Fitting a nanobody to the phosphocarrier protein HPr

The phosphocarrier protein HPr presents a site of helices and loops where hydrophobic side chains lie close to charged and polar ones. A binder has to cover the greasy surface without stripping water from polar groups and leaving them unpartnered. The structures and binding outcomes here are all computed, and none comes from an experiment.

The target sequence is: MYSKEVIVRNKTGIHARPATMFVKMASSFTSDISIEKDGKQANCKSLINILSMGITKDCKIKISADGFDEEKAVSELVKMVEAKFGEA

The starting nanobody is: EVQLVESGGGVVQPGGSLRLSCAASGFTISDFVLYWYRQAAGIERELIASILDNGRIDYVDSVKGRFTISRDNSENTMYLQMNSLRAEDTGLYYCAAFDPDNPDYADLIYWGQGTLVTVSS

Backbone model:
Amino acid sequence: MYSKEVIVRNKTGIHARPATMFVKMASSFTSDISIEKDGKQANCKSLINILSMGITKDCKIKISADGFDEEKAVSELVKMVEAKFGEA
Amino acid sequence: EVQLVESGGGVVQPGGSLRLSCAASGFTISDFVLYWYRQAAGIERELIASILDNGRIDYVDSVKGRFTISRDNSENTMYLQMNSLRAEDTGLYYCAAFDPDNPDYADLIYWGQGTLVTVSS
Repeated sequence: MYSKEVIVRNKTGIHARPATMFVKMASSFTSDISIEKDGKQANCKSLINILSMGITKDCKIKISADGFDEEKAVSELVKMVEAKFGEA
Repeated sequence: EVQLVESGGGVVQPGGSLRLSCAASGFTISDFVLYWYRQAAGIERELIASILDNGRIDYVDSVKGRFTISRDNSENTMYLQMNSLRAEDTGLYYCAAFDPDNPDYADLIYWGQGTLVTVSS
């Protein structure tokens, strides 16, 4: 298992377009991937789960993966969050 | 210019089936993220099924194995096949759409007007 924490800095948080980008990337990895906010967890390969999290700007989240590609999965998802999902 | 029109709702007995349709105009449905929501009386709308622009499908646990979301790009129409219907499935069913490639409107979701499904014995 591999985990990293990151703070969401984009204006819209992880809703709509950012959530779609996140789920699409997470789904490209074979590892089981989860996201945690304030003790609530969601499957990163489920759009419905991710949207239910209500992740907004300035939320601290923890991305965890367990599997063959766990380190790459977490690293790439953290990079996406740090790049603000391409938002200005 | 974007419009979504639901149809196919009705009254059905428990264990029955219905197929809902969501006809889209003003956009190409394969370019958008598509949703089905439902709303029972006195509660919030619940997202129950989604299909991403890349074709990835997801369901809430309460409908997994009973409902099937699909789209027909030649008719620009999304469907929800509902099988093994239960009384708790009663409600207004809405389709919704979101353009994932337009960052200027990242929060804009387009909604239909809803179609009523009643499951009663």

Residues are numbered sequentially along each chain, not by an antibody scheme. Each step makes one substitution in the current lead, the best design so far. At first this is the starting nanobody, which the modelling cannot place reliably on HPr.

Problem: Does V33→W, in the binder's CDR1 loop, strengthen its hold on the target?

Solution: No, predicted binding gets weaker. Neither version has a dependable pose, so contacts cannot explain the loss. The indole of tryptophan may simply be too bulky to stand in for valine, and V33 stays.

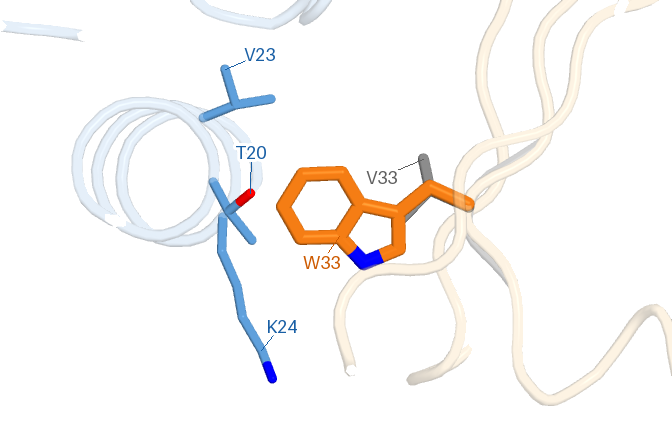
V33→W near target T20, V23 and K24, with the old binder laid onto the new pose; in the close-ups the old side chain is gray, the new one orange and target residues blue. Only one of the repeated predictions is pictured each time, with dashes for its possible hydrogen bonds; the discussion ignores those that don't recur across predictions.

Problem: True or false: the S50→I variant, altered in CDR2, would outperform the current lead in binding HPr.

Solution: False, it is predicted to underperform. A small hydroxyl side chain gives way to a branched hydrocarbon, but with both designs uncertainly placed, the cause remains open. Serine is kept.

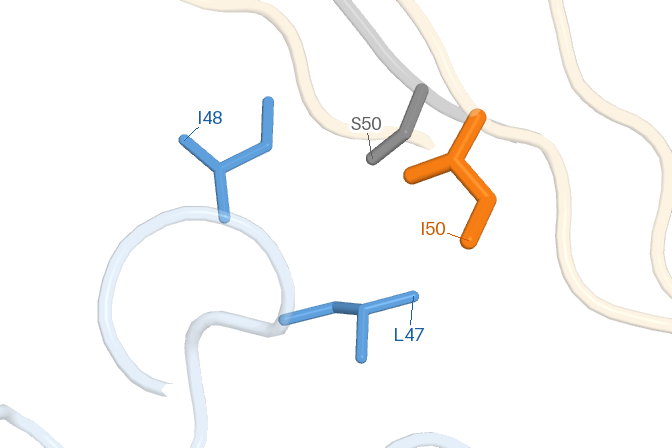
S50→I near target L47 and I48.

Problem: If the current lead acquires R56→A in CDR2, which way would binding move?

Solution: Probably nowhere; the prediction stays flat. Trimming the long, positive arginine to a methyl group leaves the binder as unsettled on HPr as before, and the substitution is not adopted.

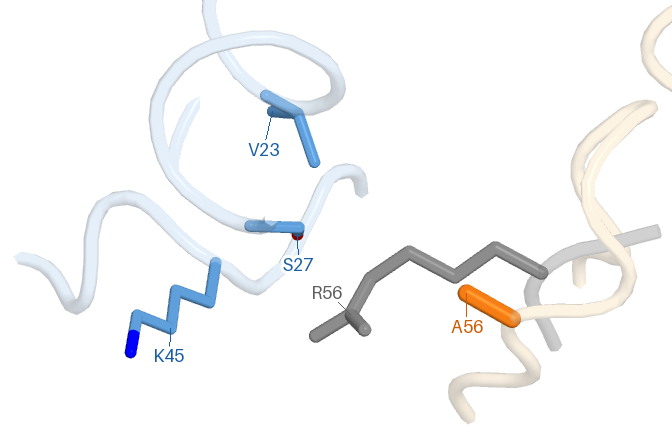
R56→A near target V23, S27 and K45.

Problem: Does D58→L in CDR2 tighten the binder's grip?

Solution: No, modelled binding weakens. Leucine is roughly aspartate's shape but lacks its charge and hydrogen-bonding oxygens. That may matter, although there is no reliable pose to show a partner. D58 remains.

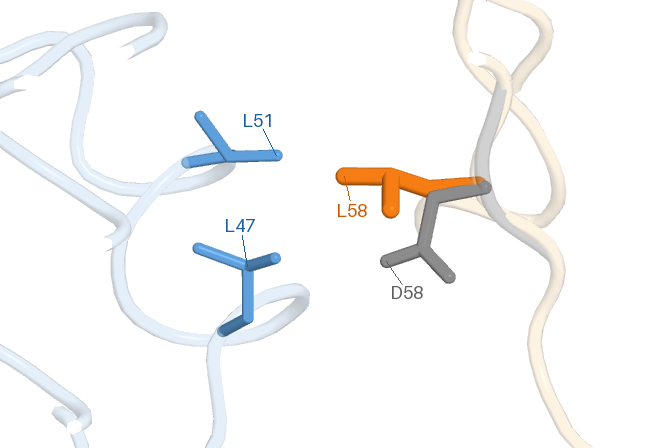
D58→L near target L47 and L51, with the old binder laid onto the new pose.

Problem: True or false: L52→D, also in CDR2, would bind better than the current lead.

Solution: False, it is expected to bind less well, so leucine stays. A carboxylate is much costlier to bury than a hydrocarbon, which is a possible reason, but neither design offers trustworthy contacts.

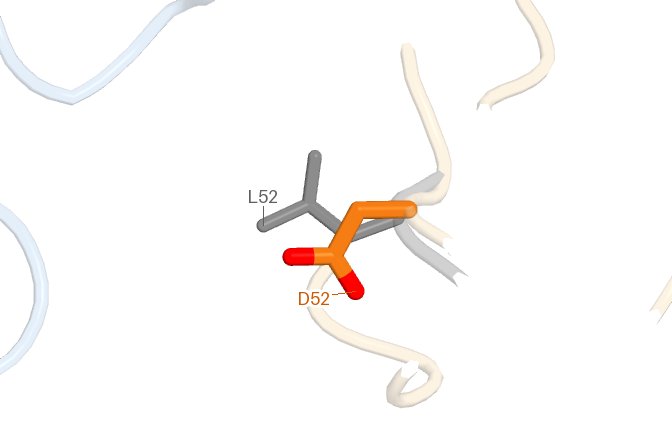
L52→D, with the old binder laid onto the new pose and no target residue close enough to draw.

Problem: Suppose CDR2 acquires N54→W. In which direction would binding go?

Solution: Downward, according to the prediction. A small polar amide becomes a large aromatic side chain, and the binder still finds no definite placement that could explain the drop. N54 is retained.

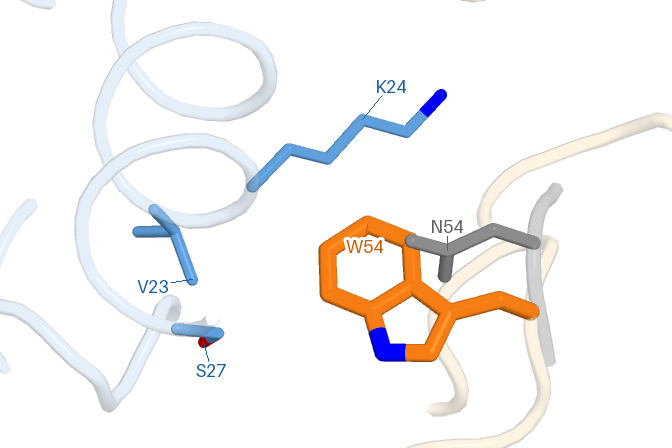
N54→W near target V23, K24 and S27.

Problem: Does P103→D, in the binder's CDR3, strengthen binding?

Solution: No, computed binding stays roughly where it was. Aspartate frees the backbone from proline's ring and adds a negative charge, yet the pose remains uncertain. The current lead keeps its proline.

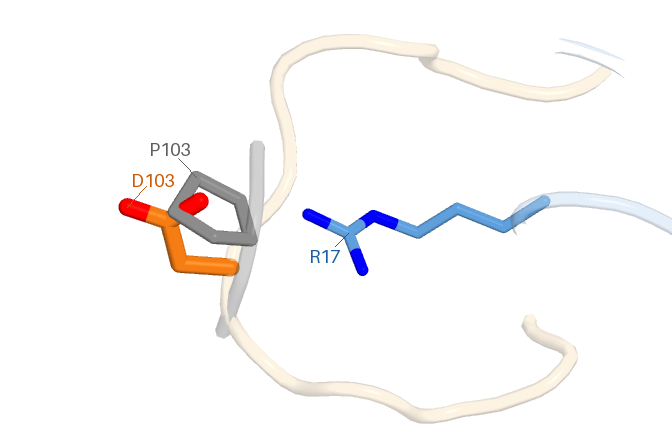
P103→D near target R17, with the old binder laid onto the new pose.

Problem: True or false: N102→D, next door in CDR3, would outperform the current lead.

Solution: False, the two are predicted to tie. The asparagine has no reliable placement, and the similarly sized aspartate makes no consistent contact with HPr, so its charge seems to go unused. N102 stays.

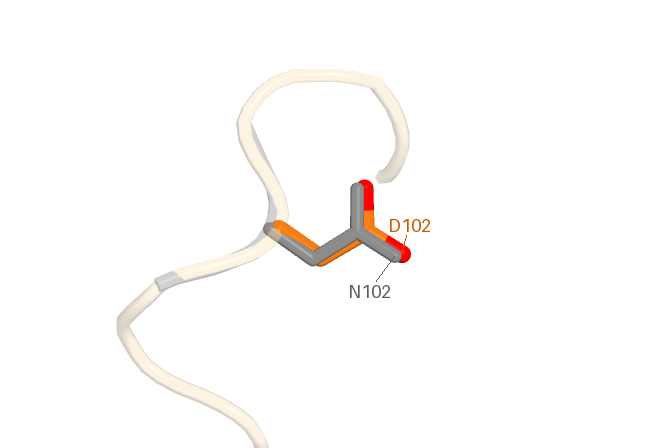
N102→D, with the old binder laid onto the new pose and no target residue near enough to show.

Problem: If the current lead acquires F98→L in CDR3, which way would binding move?

Solution: Upward, and by a large predicted margin. With phenylalanine the binder has no dependable pose, whereas with leucine it settles, and L98 rests against target A16 and R17. Both side chains are hydrophobic, so the gain probably comes from shape. The smaller, more flexible leucine may fit beside an alanine methyl and an arginine stem where a flat ring cannot. This variant becomes the current lead.

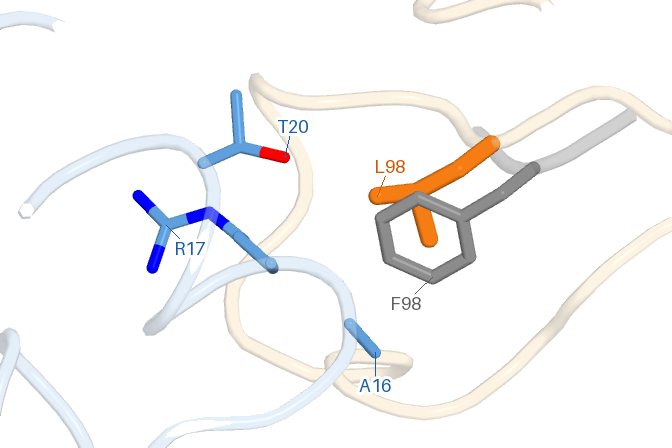
F98→L near target A16, R17 and T20.

Problem: With L98 in place, does D58→R strengthen the binder's hold?

Solution: No, predicted binding is far weaker. In the current lead, D58 hydrogen-bonds to target S46 and to the backbone of target L47 and I48, while lying against S46 and I48. Backbone NH groups at the start of a helix are natural partners for a carboxylate. Arginine, long, positive and itself a donor, presumably cannot fill that role. The defined pose is lost, and D58 stays.

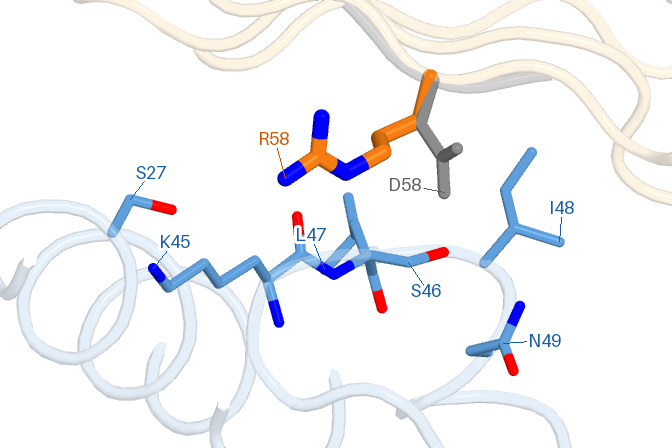
D58→R near target S46, L47 and I48, with the variant laid onto the earlier design's pose.

Problem: True or false: P100→L in CDR3 would bind HPr better than the current lead.

Solution: False, it is predicted to fall far behind. Leucine keeps proline's backbone hydrogen bond to target R17 and adds contact with target T20. Binder Y35 gains a hydrogen bond to T20, and binder Y35 and L47 both come against the target's own L47. However, binder D58 loses its packing with target I48, binder L98 leaves target A16, and binder A106 loses its backbone hydrogen bond with target R17. Proline may hold the loop in a shape that supports these contacts, and the new ones apparently do not compensate. P100 is kept.

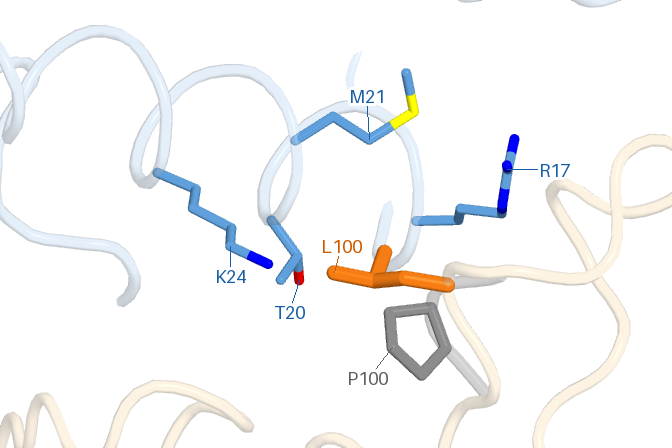
P100→L near target R17, T20, M21 and K24.

Problem: Suppose the current lead takes V33→S in CDR1. Where would binding go?

Solution: Sharply downward, in the prediction. Valine sits against target T20, while the serine variant cannot be placed reliably. Since tryptophan also fares worse in the starting design, the position seems to suit a compact hydrophobic group, a good match for threonine's methyl. Valine stays.

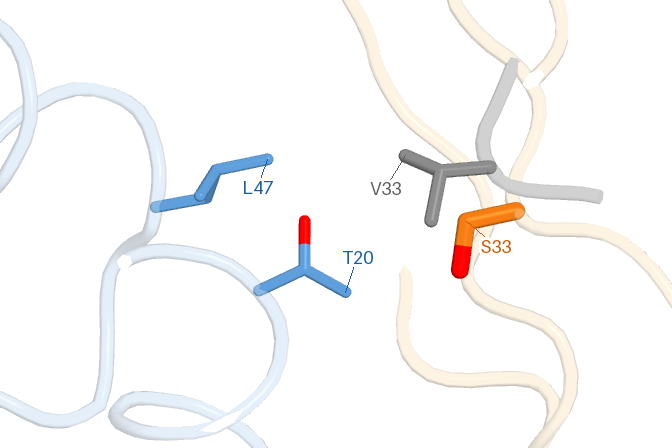
V33→S near target T20 and L47.

Problem: Does D58→H in CDR2 improve the binder's grip?

Solution: No, computed binding is much weaker. Aspartate's hydrogen bonds to target S46 and the backbone of target L47 and I48 give way to an uncertain pose. Histidine can hydrogen-bond, but it is bulkier and has no negative charge. With leucine and arginine also losing here, the short carboxylate itself appears to matter, and it is retained.

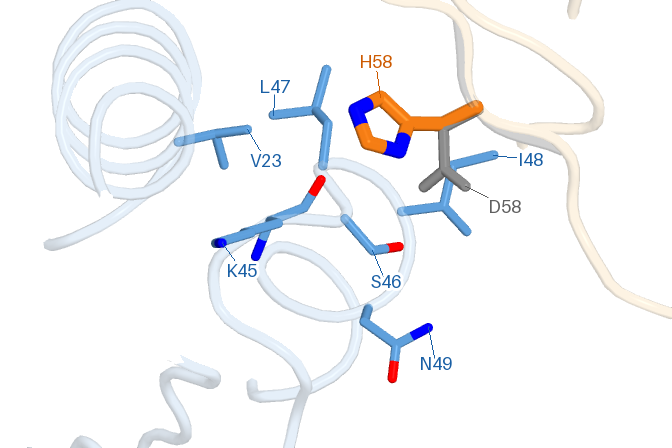
D58→H near target S46, L47 and I48, with the variant laid onto the earlier design's pose.

Problem: True or false: N54→W would outperform the current lead now that the binder carries L98.

Solution: False, it is expected to underperform by a wide margin. N54 only grazes target K24, yet tryptophan in its place leaves the whole pose in doubt. A light contact need not mean spare room: the indole may crowd the target or distort CDR2. Asparagine stays.

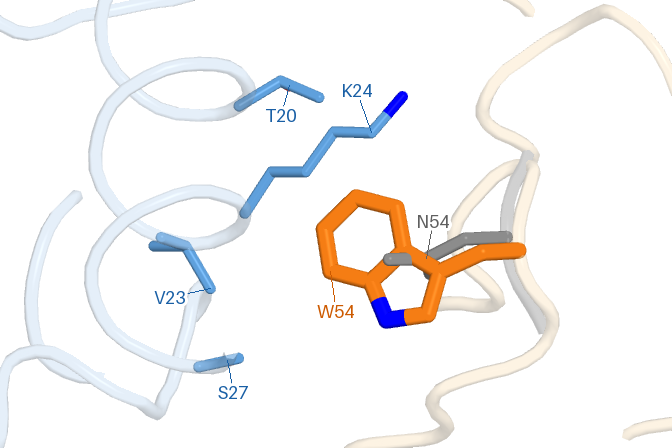
N54→W near target T20, V23, K24 and S27.

Problem: If the current lead acquires R56→I in CDR2, which way would binding move?

Solution: Upward, the modelling suggests. Arginine hydrogen-bonds to target S27 and the backbone of target K45, and lies against both residues. Isoleucine merely brushes S27, but binder N54 now sits firmly against target K24. The contacts do not fully explain the gain. Perhaps arginine's hydrogen bonds do little more than repay the cost of ordering and desolvating it, which would fit the earlier tie with alanine, while isoleucine helps CDR2 settle. I56 joins L98 in the current lead.

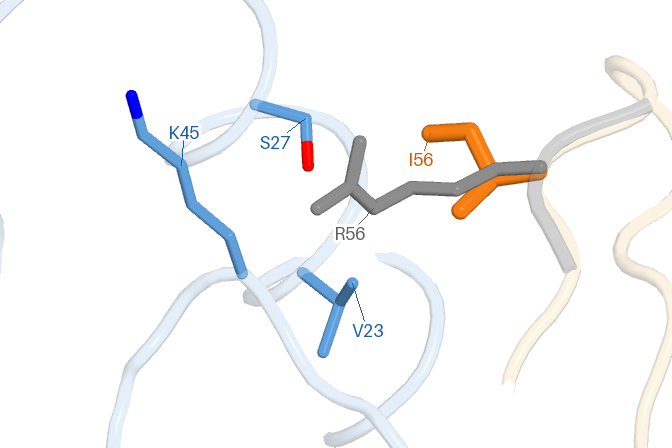
R56→I near target V23, S27 and K45.

Problem: Does A106→P in CDR3 strengthen how the binder holds HPr?

Solution: Yes, it strengthens predicted binding. Alanine touches target R17 and shares a backbone-to-backbone hydrogen bond with it. Proline keeps both interactions and also reaches target E87. It has no backbone NH, but its carbonyl can still accept a hydrogen bond, and its ring plausibly adds contact surface while stiffening the loop. The substitution is carried forward.

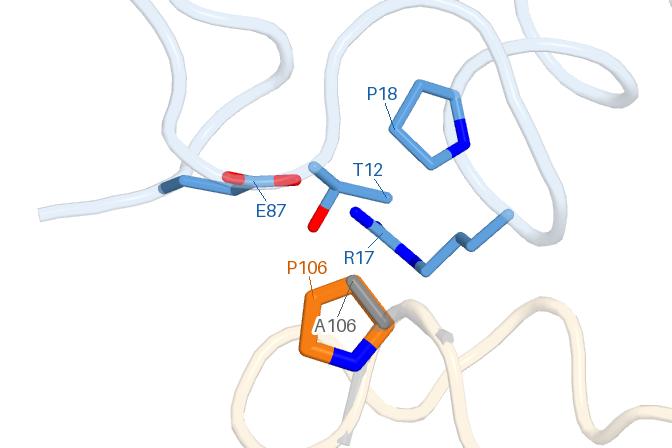
A106→P near target T12, R17, P18 and E87.

The best design overall combines F98→L, R56→I and A106→P. It has a confidently modelled interface and is predicted to bind far better than the starting nanobody.

Its sequence is: EVQLVESGGGVVQPGGSLRLSCAASGFTISDFVLYWYRQAAGIERELIASILDNGIIDYVDSVKGRFTISRDNSENTMYLQMNSLRAEDTGLYYCAALDPDNPDYPDLIYWGQGTLVTVSS

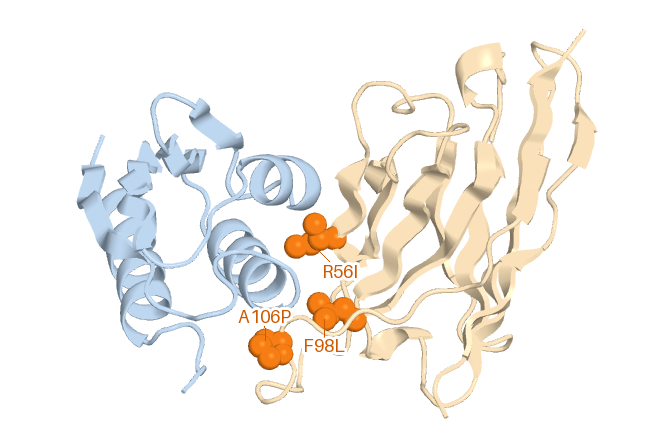
The whole final complex, with the target pale blue, the binder pale orange and the side chains that differ from the start as orange spheres.

The predictions favor a binder that surrounds target R17 with compact, nonpolar CDR3 residues. Leucine at binder position 98, against target A16 and R17, brings the largest gain. Binder P100 and P106 make backbone hydrogen bonds to R17, and P103 lies against it. In CDR2, the predictions favor aspartate at 58 to meet target S46 and the adjoining helix backbone, and isoleucine over arginine at 56.

Hydrophobic side chains of modest size support these contacts, with binder V33 on target T20, binder L52 on target V23 and K24, and framework L47 on target I48. Target K24 also meets binder N54 and forms a salt bridge with binder D53, although the roles of binder L47 and D53 are untested by substitution.

The predictions argue against large aromatic side chains at binder positions 33, 54 and 98, serine at 33, isoleucine at 50 and aspartate at 52. They also argue against giving up the carboxylate at 58, or trading the proline at 100 for leucine, even though that trade adds new contacts.